Side-chain preferences of an antibody Fv against the bacterial S23 ribosomal protein

The antibody covers a helical surface of the bacterial S23 ribosomal protein, formed by residues from near both ends of the chain and mixing hydrophobic with charged side chains. All structures and effects on binding described here are computed predictions, presumably reasonable but not measured.

The target sequence is: MLYKKILVWGKSHQLTLEVYKLTKLFPKEELFGIVSQIRRASSSVPANIVEGNSRGTVKEYKQFLIQARGSLTETVYFLELSKDLGYIETNDFERLYNLATEVGKMLNSLII

The starting Fv is: VH: QITLKESGPTLVKPTQTLTLTCTVSGFSLTSYLVHWIRQPPGKALEWLGVIFRSGDTEYNAAFMSRLTITKDNSKNQVVLTMNNMDPVDTATYYCARASIFNYALDYWGQGTLVTVSS VL: DIQMTQSPSSLSASVGDRVTITCKASQDVLRYLAWYQQKPGKAPKLLIYDASTRFTGVPDRFSGSGYGTDFTFTISSLQPEDIATYFCQQYYILPQTFGQGTKLEIK

Here is the predicted structure of the unmutated complex.
């Protein structure tokens, strides 16, 4: 259990770092729009995992993982929006989409 | 330069306890994971266990009854202890590094051959 | 435990040839698969991680692909220094498990 908990946190943290890196190049008018939203959503994934890990019950733990999964879904939406608006290239979108999909699979296995 | 180096006895008698030390350089044990892996002569690699940044461990169930991994962050040392050695435990023993972001084993020690015989 | 099955077990090819090695996991490992090179008497060296990402300093001729249970490692143009044994390794579920290796020889 510890091994997978740390793995999913590490991969979700990696996703967050990549989002921060890519969004540095977004138009300044998006600073309080998409940039703010995607950075919040992506960073909430590892933040909820850490919060869940600090809880004393399996039920509380899984509730925070469900919240992490929700934030991950939101992150994917903003990645797709960013691609469709031309702010990120298709190759960068696909790379981050694949990373997010893997995080989602790991979260699901821990929630079940 | 990132390095890991295994040290300890190369000959152990059956029933004795093996103690191997992995000395690391170029990275901090507070930032990276260290794994122990062994390779019996002519056979596939076998994963033994891992020590996390926190000092928590996970062991291969096949060995967990007789395996202990500890570390001293300030001495840059990770220690493998394996009780009740048997001739089938003859192998080259490696320590290897992984990050919390990627559990692939990116840097390995050169390995030390441990022979278990009477 | 996840069984990692490599094929072929040995392979002989000429310099310049394209070499392909496969690895099959007994369960889904997502992309958490690595490829290593091991020369006789030496420790393994990481070549590919996360199925397809080249590790730092690894030449372009080495590549990997696959997802889930079926993975492929390719050397696009074999060089004399590529004589070694190659293994896959899954790191999704403990214990980490390794393929038995593919011994690569030059004709």
């Amino acid at each position: 259990m510890l091994y997978k908990k740390i793995l999913v946190w590490g991969k979700s943290h990696q996703l967050t770092l990549e989002v921060y890196k890519l969004t540095k190049l977004f138009p300044k008018e998006e600073l309080f729009g998409i940039v703010s939203q995607i950075r919040r959503a992506s960073s909430s994934v590892p933040a909820n995992i850490v919060e869940g890990n600090s809880r004393g019950t399996v039920k509380e733990y899984k509730q925070f993982l469900i919240q992490a999964r929700g934030s991950l879904t939101e992150t994917v939406y903003f990645l797709e929006l960013s691609k469709d608006l031309g702010y990120i290239e298709t190759n960068d979108f696909e790379r981050l989409y694949n990373l997010a999909t893997e995080v989602g699979k790991m979260l699901n296995s821990l929630i079940i | 330069q990132i390095t890991l180096k295994e040290s300890g006895p190369t000959l152990v008698k059956p029933t004795q306890t093996l103690t191997l030390t992995c000395t690391v350089s170029g990275f901090s044990l507070t930032s990276y994971l260290v794994h122990w892996i062994r390779q019996p002569p002519g056979k596939a690699l076998e994963w033994l266990g891992v020590i996390f940044r926190s000092g928590d461990t996970e062991y291969n169930a096949a060995f967990m009854s007789r395996l202990t991994i500890t570390k001293d962050n300030s001495k840059n040392q990770v220690v493998l202890t394996m009780n009740n050695m048997d001739p089938v435990d003859t192998a080259t023993y490696y320590c290897a590094r992984a990050s919390i972001f990627n559990y692939a084993l990116d840097y390995w020690g050169q390995g030390t051959l441990v022979t278990v015989s009477s | 435990d996840i069984q990692m099955t490599q094929s072929p077990s040995s392979l002989s090819a000429s310099v310049g040839d394209r070499v392909t090695i496969t690895c099959k996991a007994s369960q889904d490992v997502l992309r958490y698969l690595a490829w290593y090179q091991q020369k006789p008497g030496k420790a393994p060296k990481l070549l590919i991680y996360d199925a397809s990402t080249r590790f730092t300093g690894v030449p372009d001729r080495f590549s990997g692909s696959g997802y889930g249970t079926d993975f492929t490692f390719t050397i696009s143009s074999l060089q004399p220094e590529d004589i070694a044994t190659y293994f896959c390794q899954q790191y999704y579920i403990l214990p980490q498990t390794f393929g038995q290796g593919t011994k690569l020889e030059i004709k």

Numbering runs sequentially along each chain and follows no antibody convention. Each design is made from the running best, initially the starting Fv, and compared with it.

Light-chain L94→R is expected to weaken the complex. The CDR-L3 leucine rests against target Y3, whereas the arginine design cannot be placed reliably on the target. A charged side chain probably makes a poor substitute in this hydrophobic contact.

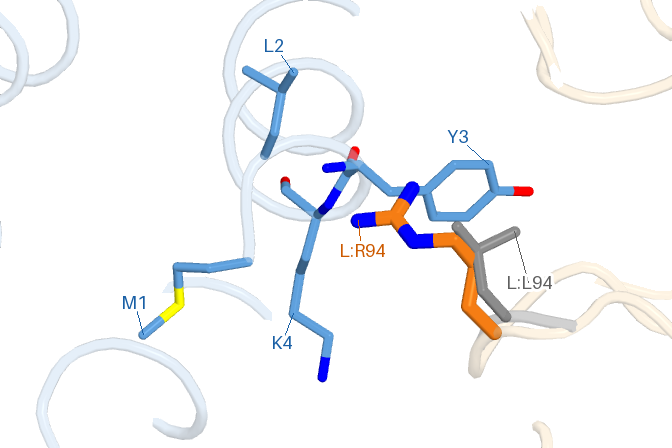
Light-chain L94→R laid onto the earlier pose, with the old side chain gray, the new one orange and target M1, L2, Y3 and K4 blue. Throughout, dashed lines are the polar contacts of just the one model drawn; only those that persist from model to model count as bonds in the text.

Swapped into the running best, light-chain L30→T impairs predicted binding. This CDR-L1 leucine only grazes target E102 and K105, yet with threonine the binding geometry becomes uncertain. Such marginal contacts do not explain the loss.

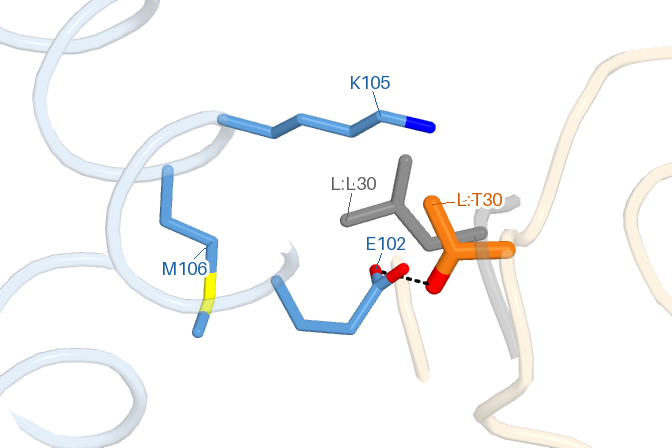
Light-chain L30→T with target E102, K105 and M106.

The next design carries heavy-chain Y103→V, which hurts modelled binding. The CDR-H3 tyrosine lies against target Y3, I6 and L7 and hydrogen-bonds to the backbone of Y3 and L7. Valine yields no dependable complex, perhaps because it is too short to span this patch.

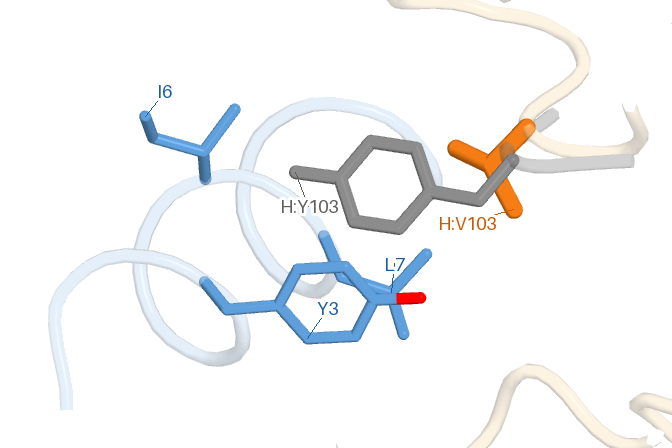
Heavy-chain Y103→V laid onto the earlier pose, beside target Y3, I6 and L7.

Predicted binding after light-chain L30→Q appears reduced. The leucine's glancing approach to target E102 and K105 gives way to an unresolved complex, so a longer polar side chain serves no better as a replacement.

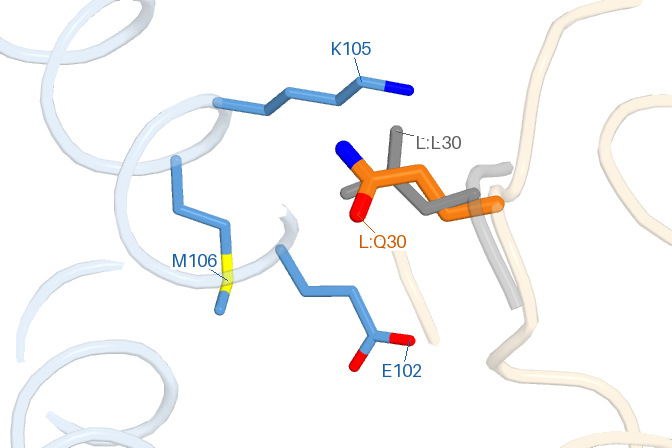
Light-chain L30→Q with target E102, K105 and M106.

Light-chain L30→D is also expected to weaken the complex, again without a reliable placement. Aspartate might be repelled by target E102, but neutral replacements lose too, making the removal of leucine's hydrophobic bulk a likelier common cause.

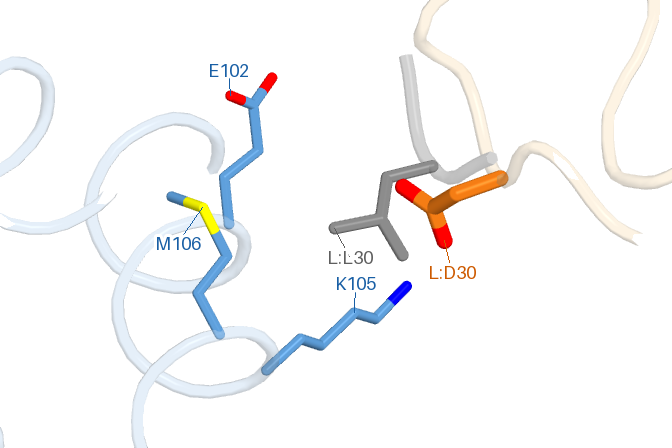
Light-chain L30→D with target E102, K105 and M106.

Introduced into the running best, heavy-chain F52→V does not appreciably alter predicted binding. The CDR-H2 phenylalanine touches target L2, Y3 and I6, while valine keeps L2 and I6, suggesting that this position need not reach Y3. The starting Fv remains the running best.

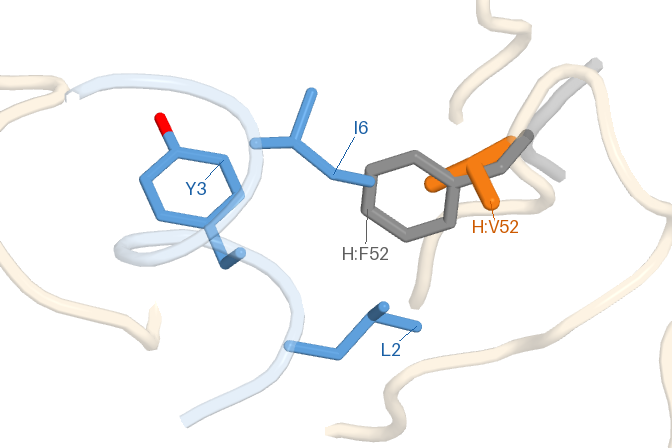
Heavy-chain F52→V with target L2, Y3 and I6.

Light-chain R31→S, evaluated next, helps computed binding and is carried forward. The CDR-L1 arginine lies against target E102 and forms a salt bridge with it. Serine instead makes hydrogen bonds to E102, including through backbone, although heavy-chain F101 loses a backbone hydrogen bond to target K11. A compact polar group may fit beside this glutamate better than a long, flexible cation.

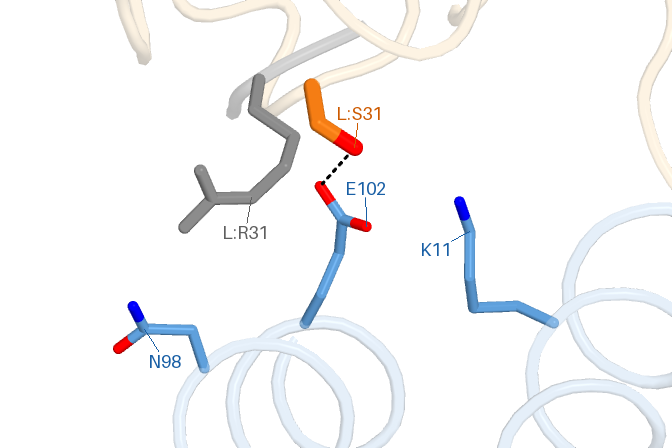
Light-chain R31→S with target K11, N98 and E102.

Predicted binding after heavy-chain Y103→M is greatly improved, and this design becomes the running best. The tyrosine, which by this stage lacks its hydrogen bonds to the target backbone, covers target Y3, I6 and L7, as does methionine. Elsewhere, heavy-chain I100 gains contact with target I6, and light-chain S31 a hydrogen bond to target K11. Methionine plausibly combines the reach that valine lacks with a flexibility that lets its neighbours settle.

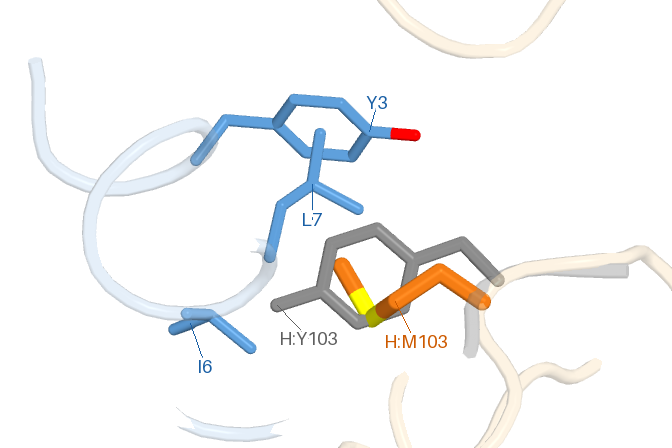
Heavy-chain Y103→M with target Y3, I6 and L7.

Heavy-chain F52→Y + light-chain I93→D + light-chain Q96→Y is expected to strengthen the complex, and all three mutations are retained. Heavy-chain Y52 keeps target L2 and I6 but gives up Y3. In CDR-L3, D93 forms a salt bridge with target K4, which isoleucine scarcely reaches, and Y96 preserves the hydrogen bond to target Y3 while adding ring packing.

Light-chain Y92 also gains a backbone hydrogen bond to target K4, light-chain Y67 replaces light-chain L30 against target E102, and heavy-chain D56 leaves target L2. This design alone cannot apportion the gain among the mutations.

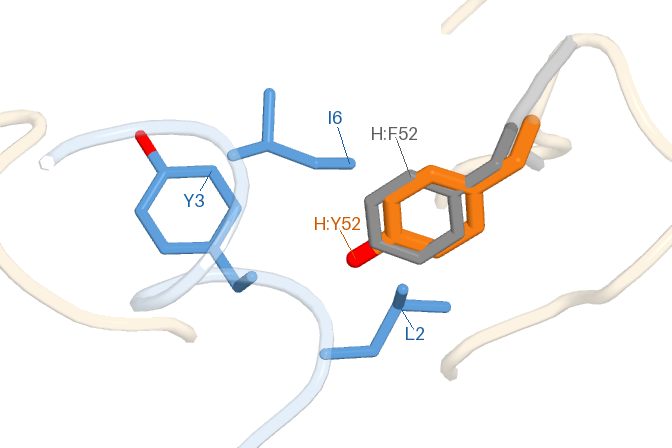
Heavy-chain F52→Y with target L2, Y3 and I6.

Swapped into the new running best, light-chain D93→S impairs modelled binding. The salt bridge to target K4 becomes a neutral hydrogen bond, and light-chain L30 takes over from Y67 against target E102. Because position 93 changes alone, the result suggests that its negative charge is useful.

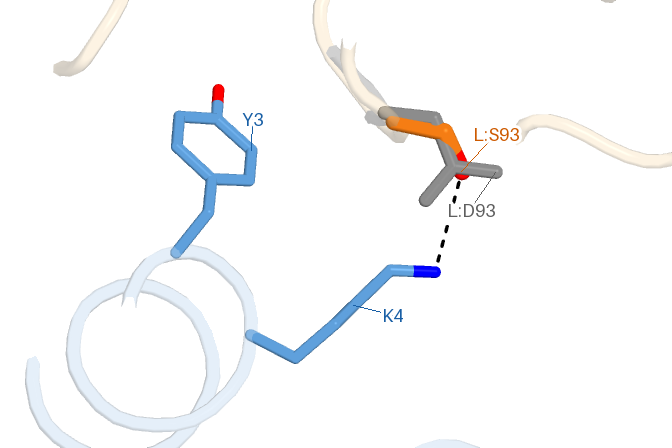
Light-chain D93→S with target Y3 and K4.

The following design combines heavy-chain Y52→I + heavy-chain I100→F + light-chain L94→F, which severely hurts predicted binding. Beforehand, Y52 meets target L2 and I6, I100 meets target I6 and W9, and L94 meets target Y3; afterwards, no trustworthy arrangement emerges. The new rings may crowd the interface, but no single mutation can be blamed.

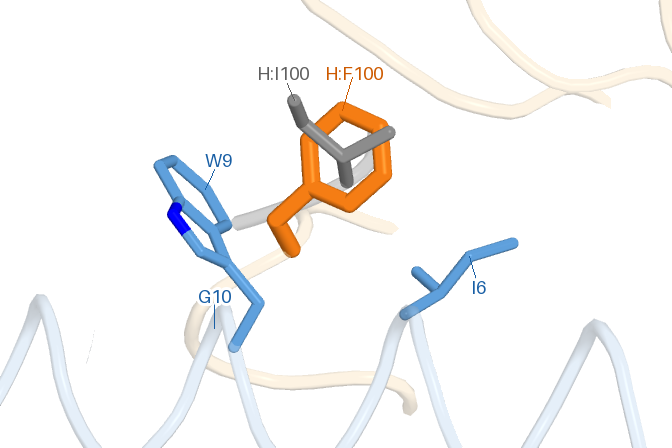
Heavy-chain I100→F with target I6, W9 and G10.

Computed binding after light-chain Y32→F appears unchanged, and tyrosine stays. Both CDR-L1 rings lie against target L7, K11 and M106, and phenylalanine also touches E102. The ring seems to do the work, with little need for the hydroxyl.

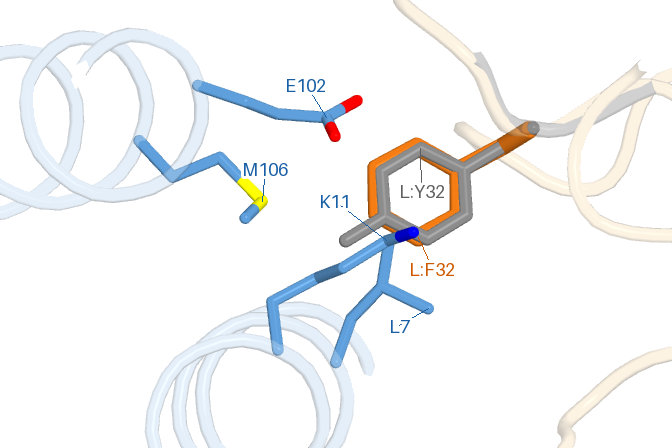
Light-chain Y32→F with target L7, K11, E102 and M106.

The reversion heavy-chain M103→Y is expected to weaken the complex. Tyrosine still covers target Y3, I6 and L7 and adds a hydrogen bond to the I6 backbone, but heavy-chain I100 loses target I6 and heavy-chain F101 loses target W9. This supports the inference that methionine accommodates the rest of CDR-H3 better than a rigid ring does.

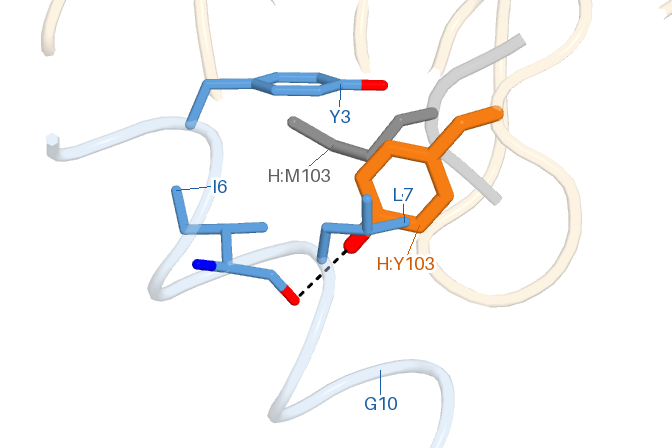
Heavy-chain M103→Y with target Y3, I6, L7 and G10.

Placed in the running best, light-chain L30→N impairs predicted binding. Leucine skirts target E102, K105 and M106, whereas asparagine presses against E102, and the light-chain framework residue Y67 loses its packing there. That exchange also accompanies the neutral light-chain Y32→F, so it is an insufficient explanation. Leucine may instead help to shape CDR-L1.

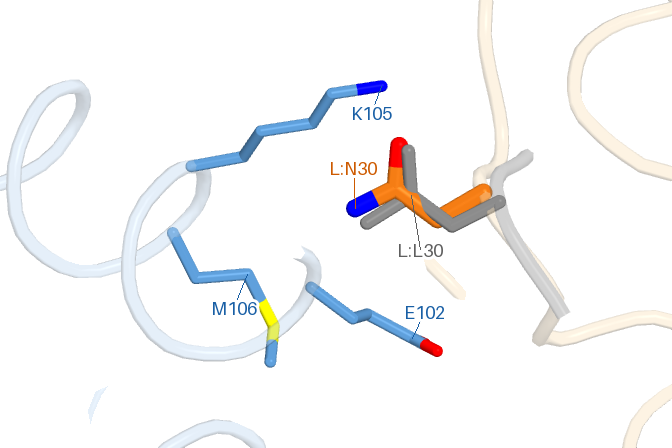
Light-chain L30→N with target E102, K105 and M106.

Light-chain Y91→W, when evaluated, neither helps nor hurts modelled binding and is not retained. Tryptophan keeps the CDR-L3 backbone hydrogen bond to target Y3 and adds packing against target L7 and K11. The heavy chain gains contacts too, although its F101 leaves target W9. A longer list of contacts thus need not mean a better design.

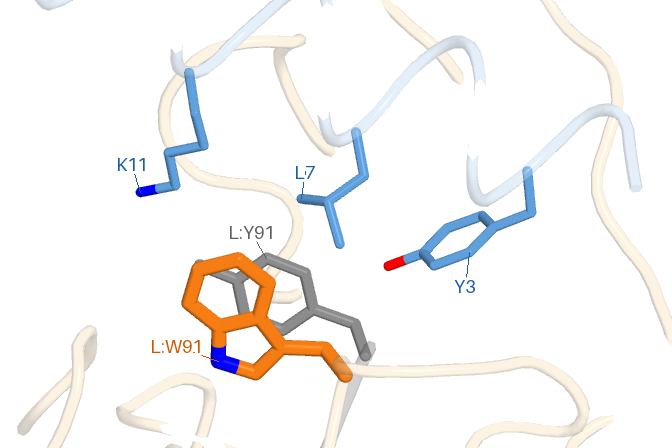
Light-chain Y91→W with target Y3, L7 and K11.

Predicted binding after heavy-chain F101→V appears unchanged, so phenylalanine remains. Valine touches the same target residues, W9 and H13, while light-chain Y92 gains contact with target L7. A smaller hydrophobic side chain seems sufficient at this CDR-H3 position.

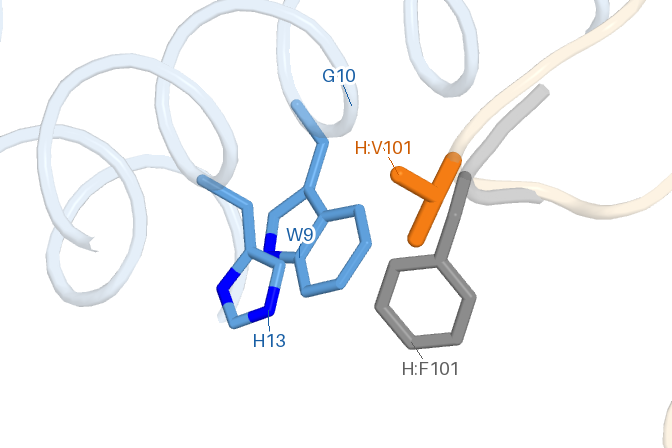
Heavy-chain F101→V with target W9, G10 and H13.

Light-chain Y91→D + Y92→F + Y96→L is expected to weaken the complex greatly. The backbone hydrogen bonds from positions 91 and 92 to target Y3 and K4 survive. However, F92 lacks the tyrosine's contact with target M106, and L96 hardly reaches target Y3 and cannot hydrogen-bond to it through its side chain. Light-chain S31 also loses its backbone hydrogen bond to target E102. Reduced aromatic packing and a new charge near hydrophobic residues may both contribute, but their effects cannot be separated.

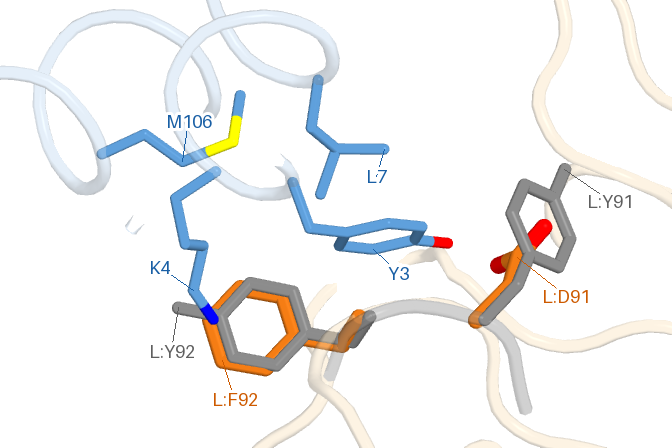
Light-chain Y91→D + Y92→F with target Y3, K4, L7 and M106.

Swapped into the running best, light-chain S31→D sharply impairs predicted binding. Serine's hydrogen bonds to target K11 and E102 give way to a carboxylate close to that of E102. Light-chain Y67 and Y92 also lose their packing against target E102 and M106, respectively. Repulsion between like charges is the likely cause.

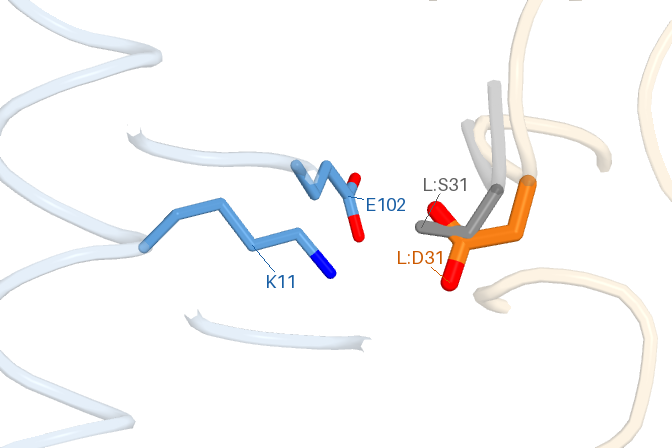
Light-chain S31→D with target K11 and E102.

The best design overall carries heavy-chain F52→Y + Y103→M and light-chain R31→S + I93→D + Q96→Y. It is predicted to bind far better than the starting Fv, and its interface is modelled with confidence.

Its sequence is: VH: QITLKESGPTLVKPTQTLTLTCTVSGFSLTSYLVHWIRQPPGKALEWLGVIYRSGDTEYNAAFMSRLTITKDNSKNQVVLTMNNMDPVDTATYYCARASIFNMALDYWGQGTLVTVSS VL: DIQMTQSPSSLSASVGDRVTITCKASQDVLSYLAWYQQKPGKAPKLLIYDASTRFTGVPDRFSGSGYGTDFTFTISSLQPEDIATYFCQQYYDLPYTFGQGTKLEIK

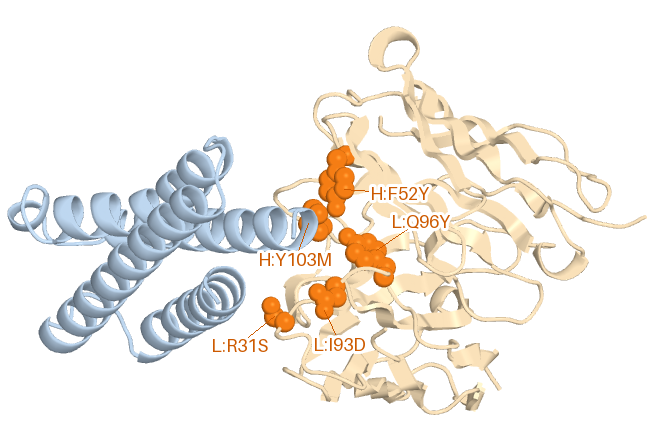
The final complex, with the target pale blue, the binder pale orange and side chains that differ from the start as orange spheres.

The predictions favor a binder that covers target L2, Y3, I6, L7 and W9 with well-fitted hydrophobic side chains. The clearest preference is for flexible methionine at heavy-chain 103, over tyrosine or valine, alongside heavy-chain I100. Light-chain L94 and Y96 flank target Y3, light-chain 91 and 92 supply backbone hydrogen bonds, and either tyrosine or phenylalanine at light-chain 32 spans target L7, K11 and M106. Heavy-chain 52 and 101 each tolerate valine in the designs examined.

Among the charged residues, the predictions favor a small neutral hydrogen-bonding side chain at light-chain 31, facing target K11 and E102, and an acid at light-chain 93, facing target K4. They disfavor an acid at light-chain 31, arginine at light-chain 94, polar replacements for light-chain L30, and the two combinations that replace several packing residues at once with heavy-chain F100 or light-chain D91 among them.